# Editing a minibinder against a Suppressor of fused-like protein

The target is a Suppressor of fused-like domain-containing protein from Gammaproteobacteria.

Target sequence: MAESHDLESVWELREEILYPAIFGPHGRGIFVLSQSDFASFGADSIDPRWLHLGVFEFAPTEQRRTWLYVTSGGSTPWEQEPAEYSPDAESWLGVEFLIESTVQGDWAIRLLCRLFALHVLAEHGRFGDRRGLNFGSRVPVGAPIDGEGSALTCVVTVPPSCVAPSQCLPSGTFEFRQLVGVTASEAAFAKQHGYGALMERLGRANVGSVTDPGRAEVEV

Starting minibinder: MEEKVLEEDGVEIYIMPHEGKWYWRIFLPGYKGDPKIKVYFPLSPLSDREEAIKDAKEKLEKIIKKLE

A model of the two together, with the target as the first chain:
């Protein structure tokens, strides 16, 4: 009747079936998180299973003219038995993050690895009552997002533009959340007026939700 | 905390203890964090170091057979 699934089959379905169907062929493969990604937020002890978390790269397609970087692992059903798999369940953290970029580059990979580690730590109580990244979350990066001269020094978490946010796996549901590079002034505007208002201003400027590390600040 | 227990033909196997259990990772040829092929993990942790090494080597054999 229904196909029986376990953690490995759910994991492979996401990476080898779902992701290519949505985003196109994999690019350079998967860039996995390291212990140093977690240690940069003060975590000296972590669950070793978190080291499977990673980032895929997808080249532009006819339907999406951007480079895309997508996490893999926030929806891996680590803490569910197969008998608990259900379309009504949430698959582990129920989230995957993505960045759309105008250029191919390692900056998006490094940023996603770091922010994914932050999210996992927050969701496991490592920052008290602070939760991980959700729509509207703003994170100062503490440097240009490209590690060089970019005016973009923050990210804002928004609904994705290139994919339906809600997704299903045999283990349950997860949600894509997009990280958009912004300036400090743009982040401050989003804090005061909401991310929706910011995204409307970025849309008018033909920036949208795609991150160009070289762009100038948009007047808000 | 990871200990490398095999490095042959670009393949690496690492093991790591955590809370009384053992885990492993297999990297196929390529740089860690940028493999051209998948990184592999066990579905469940192992009870001791030697079982983790054995499990990783058995998984590697299966992976190699699939690539032939």
């Amino acid at each position: 009747m229904a196909e029986s699934h376990d953690l490995e089959s759910v994991w492979e379905l996401r990476e080898e079936i779902l992701y290519p169907a949505i985003f196109g062929p994999h690019g350079r493969g998967i860039f996995v998180l390291s212990q140093s990604d977690f240690a940069s937020f003060g975590a000296d002890s972590i669950d070793p299973r978190w080291l499977h978390l990673g980032v895929f790269e997808f080249a532009p397609t006819e339907q999406r003219r951007t480079w895309l970087y997508v996490t893999s692992g926030g929806s891996t059903p680590w803490e569910q038995e197969p008998a608990e798999y259900s379309p009504d369940a949430e698959s582990w953290l129920g989230v995957e993050f993505l960045i759309e970029s105008t250029v191919q580059g390692d900056w998006a990979i490094r940023l996603l690895c770091r922010l994914f580690a932050l999210h996992v730590l927050a969701e496991h109580g490592r920052f008290g009552d602070r939760r991980g990244l959700n729509f509207g979350s703003r994170v100062p990066v503490g440097a240009p997002i490209d590690g060089e001269g970019s005016a973009l020094t923050c990210v804002v978490t928004v609904p994705p533009s290139c994919v339906a946010p809600s997704q299903c796996l045999p283990s349950g549901t997860f949600e894509f959340r997009q990280l958009v590079g912004v300036t400090a002034s743009e982040a401050a505007f989003a804090k005061q007026h909401g991310y929706g208002a910011l995204m409307e201003r970025l849309g008018r400027a033909n920036v949208g939700s795609v991150t160009d590390p070289g762009r100038a600040e948009v007047e808000v | 905390m990871e200990e490398k227990v095999l490095e042959e033909d670009g393949v690496e196997i690492y093991i790591m203890p955590h809370e009384g259990k053992w885990y492993w990772r297999i990297f196929l040829p390529g740089y860690k964090g940028d493999p051209k092929i998948k990184v592999y993990f066990p579905l469940s942790p192992l009870s001791d170091r030697e079982e983790a090494i054995k499990d990783a080597k058995e998984k590697l054999e299966k992976i190699i057979k699939k690539l032939e």

All structures and binding outcomes here come from computational predictions, and none has been measured.

## E12Q

The first variant replaces the binder's E12, a second-strand glutamate that makes no consistent contact with the target, with glutamine. Predicted binding is essentially unchanged, so the starting design remains the parent sequence.

Q12 also stays clear of the target, while elsewhere binder F27 settles against target V32. Removing a negative charge this far from the interface seems to matter little by itself.

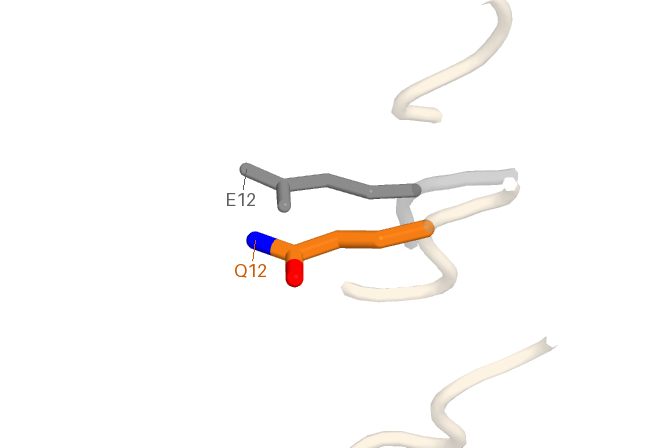
Binder edit E12Q, with the old side chain in gray and the new one in orange; target residues, blue in the close-ups, are too distant to appear here. Dashes in these pictures mark polar contacts in a single prediction; the discussion ignores those that don't recur across predictions.

## H18P/Y23F

Binder H18, on the second strand, hydrogen-bonds to the backbone of target I46 and rests against D47 and P48. Binder Y23, on the third strand, lies against target P48 and R49. Changing them to proline and phenylalanine is predicted to be damaging, and the pair is dropped.

The variant has no reliably modelled binding position. Proline cannot supply histidine's hydrogen bond and tends to disrupt strands, while phenylalanine keeps tyrosine's ring but lacks its hydroxyl. Either change could be responsible.

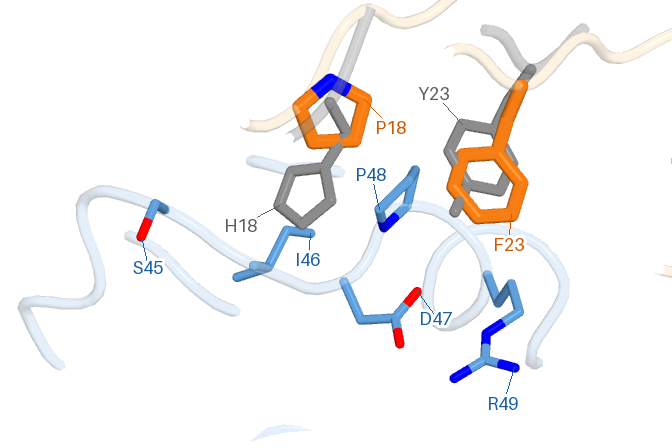
Binder edits H18P/Y23F beside the target stretch from S45 to R49.

## Y23A/K59S

Here binder Y23, the ring against target P48 and R49, becomes alanine. K59, which reaches from the binder's helix to form a salt bridge with target E8, becomes serine. The variant scores below the parent sequence and is set aside.

Again the prediction cannot place the binder with confidence. Alanine offers little of tyrosine's surface, and serine is short and uncharged, so both contacts are probably weakened. Their separate costs are unknown.

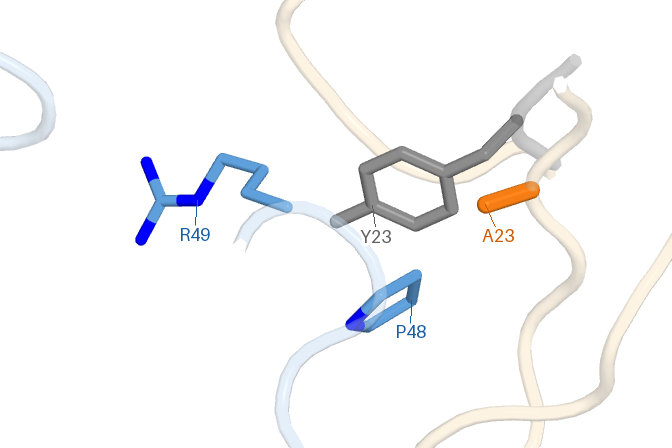
Binder edit Y23A with target P48 and R49.

## M1Y

The binder's first residue, a methionine that only grazes target Q35, becomes tyrosine. Predicted binding stays about level, and the parent sequence stands.

Y1 brushes Q35 just as lightly. Elsewhere, binder F27 meets target V32 and binder F41 loses touch with target H52. A chain end is often mobile, which may be why an aromatic ring here brings no advantage.

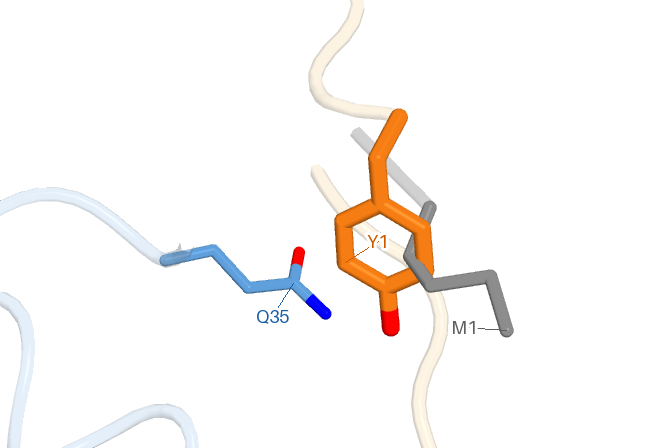
Binder edit M1Y next to target Q35.

## D34S

D34 sits in a binder loop, leaning on target F31. Shortening it to serine is predicted to be tolerated, with no gain that would carry it forward.

S34 loses the contact with F31, while binder F27 picks up target V32 and binder F41 reaches target P48 and R49. Aspartate is not a natural partner for an aromatic ring, so the original contact may be worth little, or the new ones may make up for it.

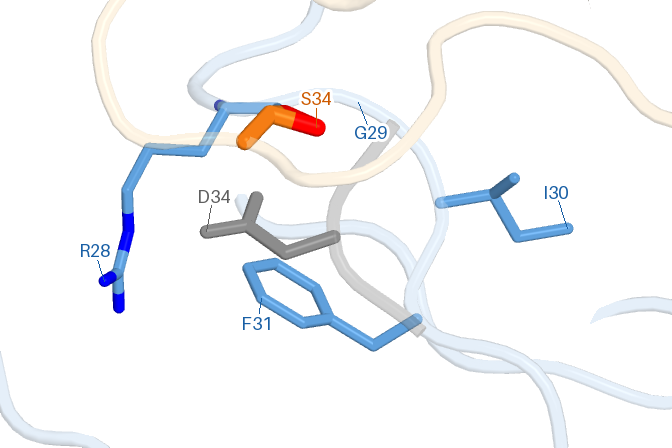
Binder edit D34S near target R28, G29, I30 and F31.

## L43P/D48S

Both edits fall in the loop after the binder's fourth strand. L43, which touches target E8, becomes proline, and D48, which has no lasting target contact, becomes serine. Predicted binding is improved, and this variant becomes the parent sequence.

P43 nestles against both L7 and E8 on a target helix, while S48 remains uninvolved. Binder K36 gains a backbone-to-backbone hydrogen bond with target I30, and binder F27 and F41 touch target V32 and P48, respectively. Proline may steady the loop, and losing aspartate's charge may help near an acidic helix, but the two edits cannot be credited separately.

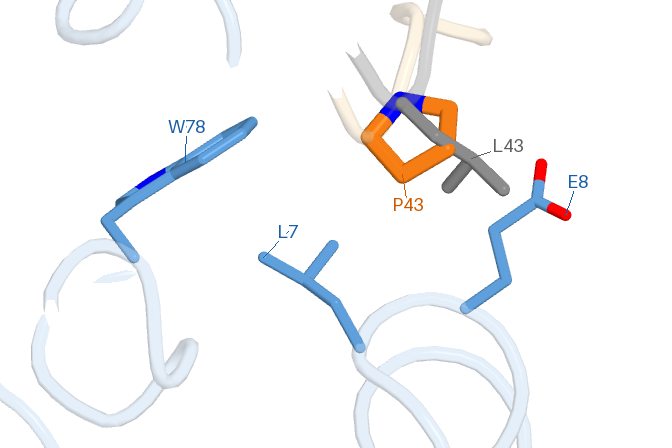
Binder edit L43P with target L7, E8 and W78.

## I64K

I64 lies in the binder's helix and does not engage the target. With lysine in its place, the variant scores about the same as the parent sequence, and the edit is not kept.

K64 finds no target partner either. The swap from hydrophobic to charged is probably accepted because the position lies outside the interface.

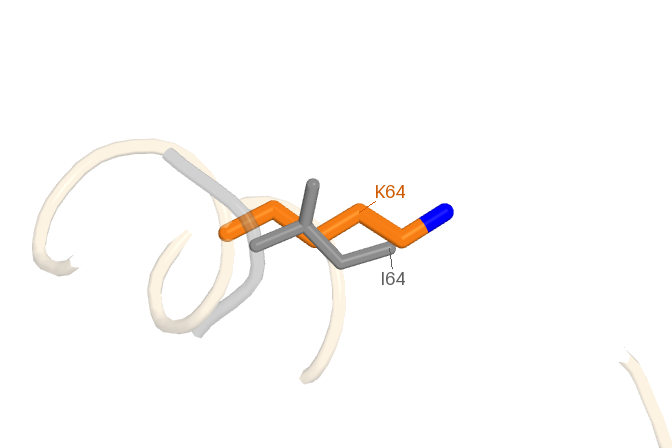
Binder edit I64K, with no target residue near enough to draw.

## P43V/K66P

Binder P43, now resting on target L7 and E8, changes to valine. K66, near the end of the binder's helix and without a regular target partner, changes to proline. Predicted binding is reduced, so neither edit is retained.

Neither new residue holds a contact with the target, and binder K38 loses its salt bridge to target E16. Proline lacks the backbone NH that a helix uses for hydrogen bonding, so P66 may fray the helix end. The lost contacts at position 43 could also contribute.

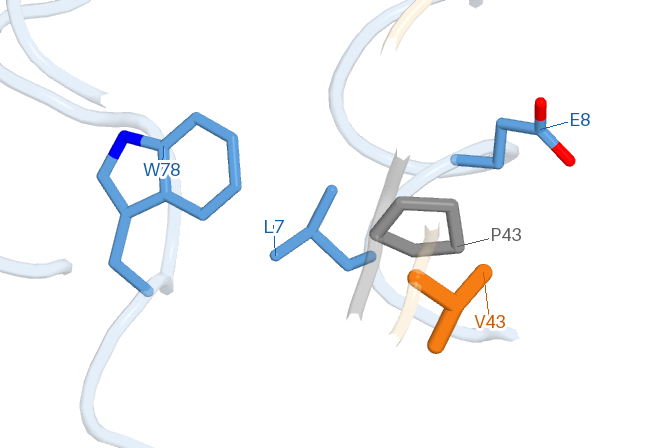
Binder edit P43V alongside target L7, E8 and W78.

## E12Q/P42V

This variant combines glutamine at the binder's noncontacting E12 with valine at P42, a binder loop residue that just skims target W78. Predicted binding is greatly improved, and both edits enter the parent sequence.

The contacts do not explain the gain. Q12 stays away from the target, V42 still only skims W78, and binder R25 and P43 lose touch with target L51 and L7, respectively. Valine may let the backbone next to binder F41 adopt a more favorable shape. E12Q made no difference on the starting design, which hints at a role for P42V, but that edit is never tested alone.

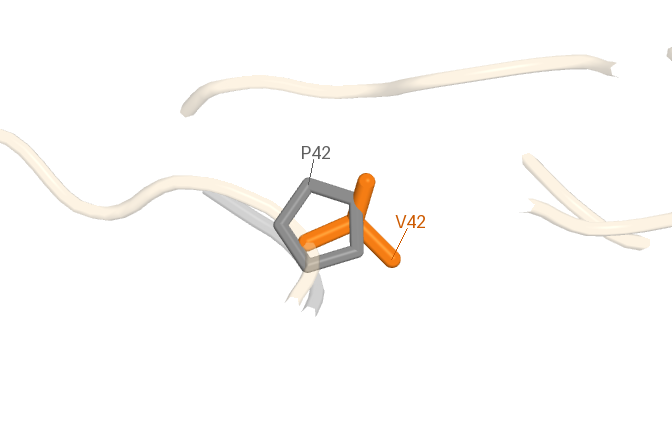
Binder edit P42V, with no target residue close enough to be shown.

## P43V/I64K

Binder P43, which in the current parent sequence touches target E8, becomes valine, and the noncontacting helix residue I64 becomes lysine. The pair is predicted to be tolerated but no better, and is left behind.

V43 touches target L7 instead of E8, and K64 stays out of the interface. Binder I37 gains contact with target I30 and F31, while binder Y23 slips away from target R49. Proline is apparently not essential at position 43. That casts suspicion on K66P in the earlier pairing, although the parent sequence has since changed.

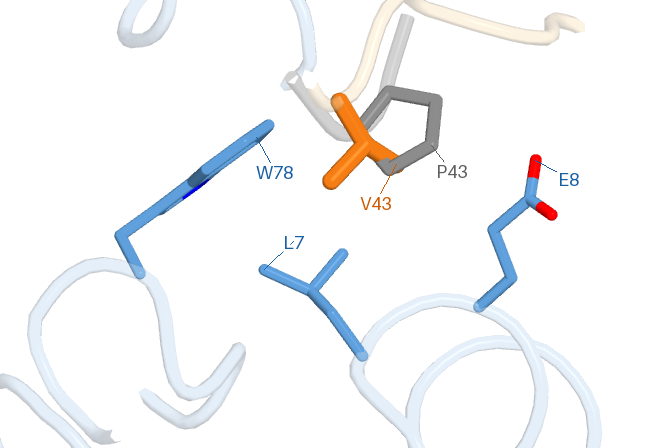
Binder edit P43V, shown with target L7, E8 and W78.

## R25K/F41N

Binder R25, on the third strand, lightly touches target V32, L33 and L51. Binder F41, on the fourth, sits among target W11, P48, R49, H52 and W78. With lysine and asparagine in these places, the variant scores far below the parent sequence and is discarded.

No dependable binding arrangement emerges. A small polar amide is likely a poor substitute for a phenyl ring in such an aromatic pocket. Lysine keeps arginine's charge but offers fewer ways to hydrogen-bond, so it may share responsibility.

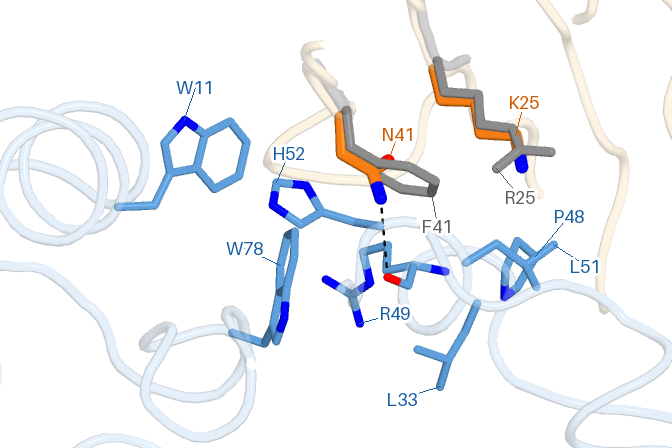
Binder edits R25K/F41N among target W11, L33, P48, R49, L51, H52 and W78.

## M16F/I37Y

Binder M16, on the second strand, lies against target P48. Binder I37, on the fourth, makes backbone-to-backbone hydrogen bonds with target R28 and I30. Replacing them with phenylalanine and tyrosine is predicted to be severely damaging, and the parent sequence is kept.

F16 still meets P48, but Y37 retains the backbone bond only to I30, and binder Y23 loses target R49. Backbone pairing needs close alignment between the chains, and either bulky ring could be pushing them out of position.

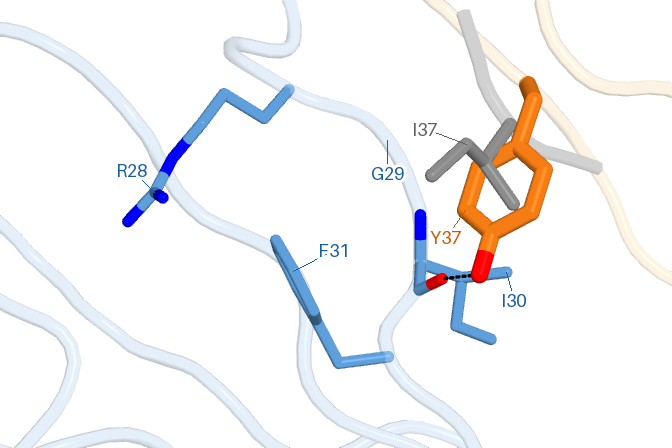
Binder edit I37Y beside target R28, G29, I30 and F31.

## P29I

P29, in the loop after the binder's third strand, has no persistent contact with the target. Changing it to isoleucine is predicted to be advantageous, and the edit joins the parent sequence.

I29 makes no direct contact either, but nearby parts of the binder gain some. R25 hydrogen-bonds to the backbone of target L33, K36 leans on target R28, and I37 touches target F31. The effect is presumably indirect: freed from proline's constraint, the loop may let the flanking strands fit the target more closely.

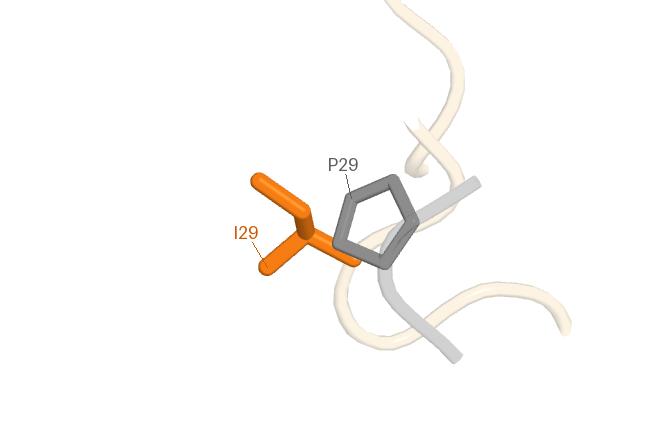
Binder edit P29I, too far from the target for any of its residues to be drawn.

## H18Y/F41H

Binder H18, now touching target P48, becomes tyrosine. Binder F41, surrounded by target W11, P48, R49, L51, H52 and W78, becomes histidine. Predicted binding is reduced, and the edits go no further.

Y18 spreads across target I46, D47 and P48. H41 stays against W11, L51 and H52 and hydrogen-bonds to the L51 backbone, but loses P48, R49 and W78. As with asparagine, a smaller and more polar residue seems to fill this pocket poorly, though an effect of H18Y cannot be excluded.

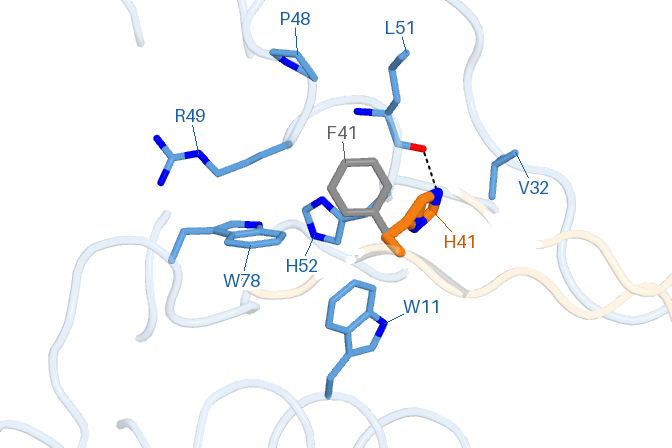
Binder edit F41H with target W11, V32, P48, R49, L51, H52 and W78.

## M1Q

In the current parent sequence, binder M1 rests against target Q35. Substituting glutamine leaves predicted binding effectively unchanged, so methionine stays.

Q1 holds no contact with the target. Together with the earlier tyrosine result, this suggests that the binder's first side chain contributes little.

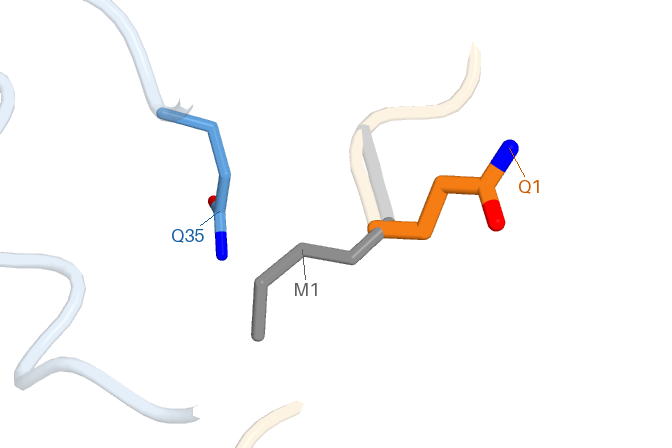
Binder edit M1Q near target Q35.

## The resulting design and what the target wants

The best design carries E12Q/P29I/P42V/L43P/D48S. It scores far above the starting design, and its interface is predicted with confidence.

Final sequence: MEEKVLEEDGVQIYIMPHEGKWYWRIFLIGYKGDPKIKVYFVPSPLSSREEAIKDAKEKLEKIIKKLE

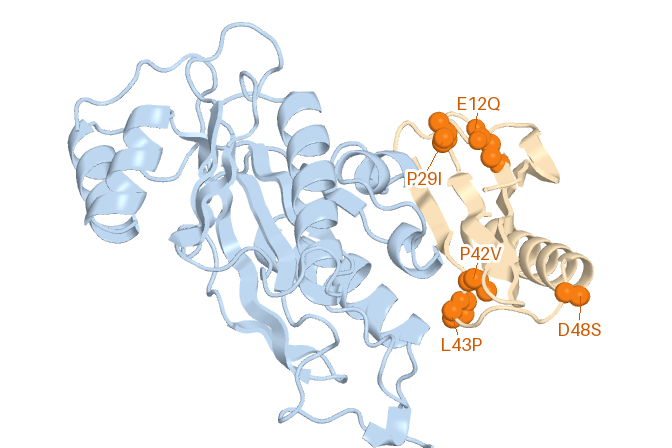
The whole final complex, with the target in pale blue, the binder in pale orange and side chains that differ from the start as orange spheres.

The predictions favor a large nonpolar ring at binder position 41, where phenylalanine fills the pocket lined by target W11, P48, R49, L51, H52 and W78. Binder M16, H18 and Y23 gather around target P48, and binder R25 hydrogen-bonds to the backbones of target L33 and L51. These positions were edited only in pairs, but the results favor keeping their original side chains.

Along the target's R28 to V32 stretch, the models favor backbone pairing through binder I37, with hydrophobic support from binder F27 and V39. The target's acidic helix is met by lysines, binder K59 pairing with target E8 and binder K66 with target E12. Binder P43 also touches E8, though valine can be tolerated there.

The predictions argue against polar replacements at binder position 41, added aromatic bulk at 16 and 37 together, and probably proline in the second strand or the helix. The edits tried at binder positions 1, 34 and 64 make little difference. Every predicted gain involves a loop edit, so these models favor preserving the central contacts while adjusting the loops that position them.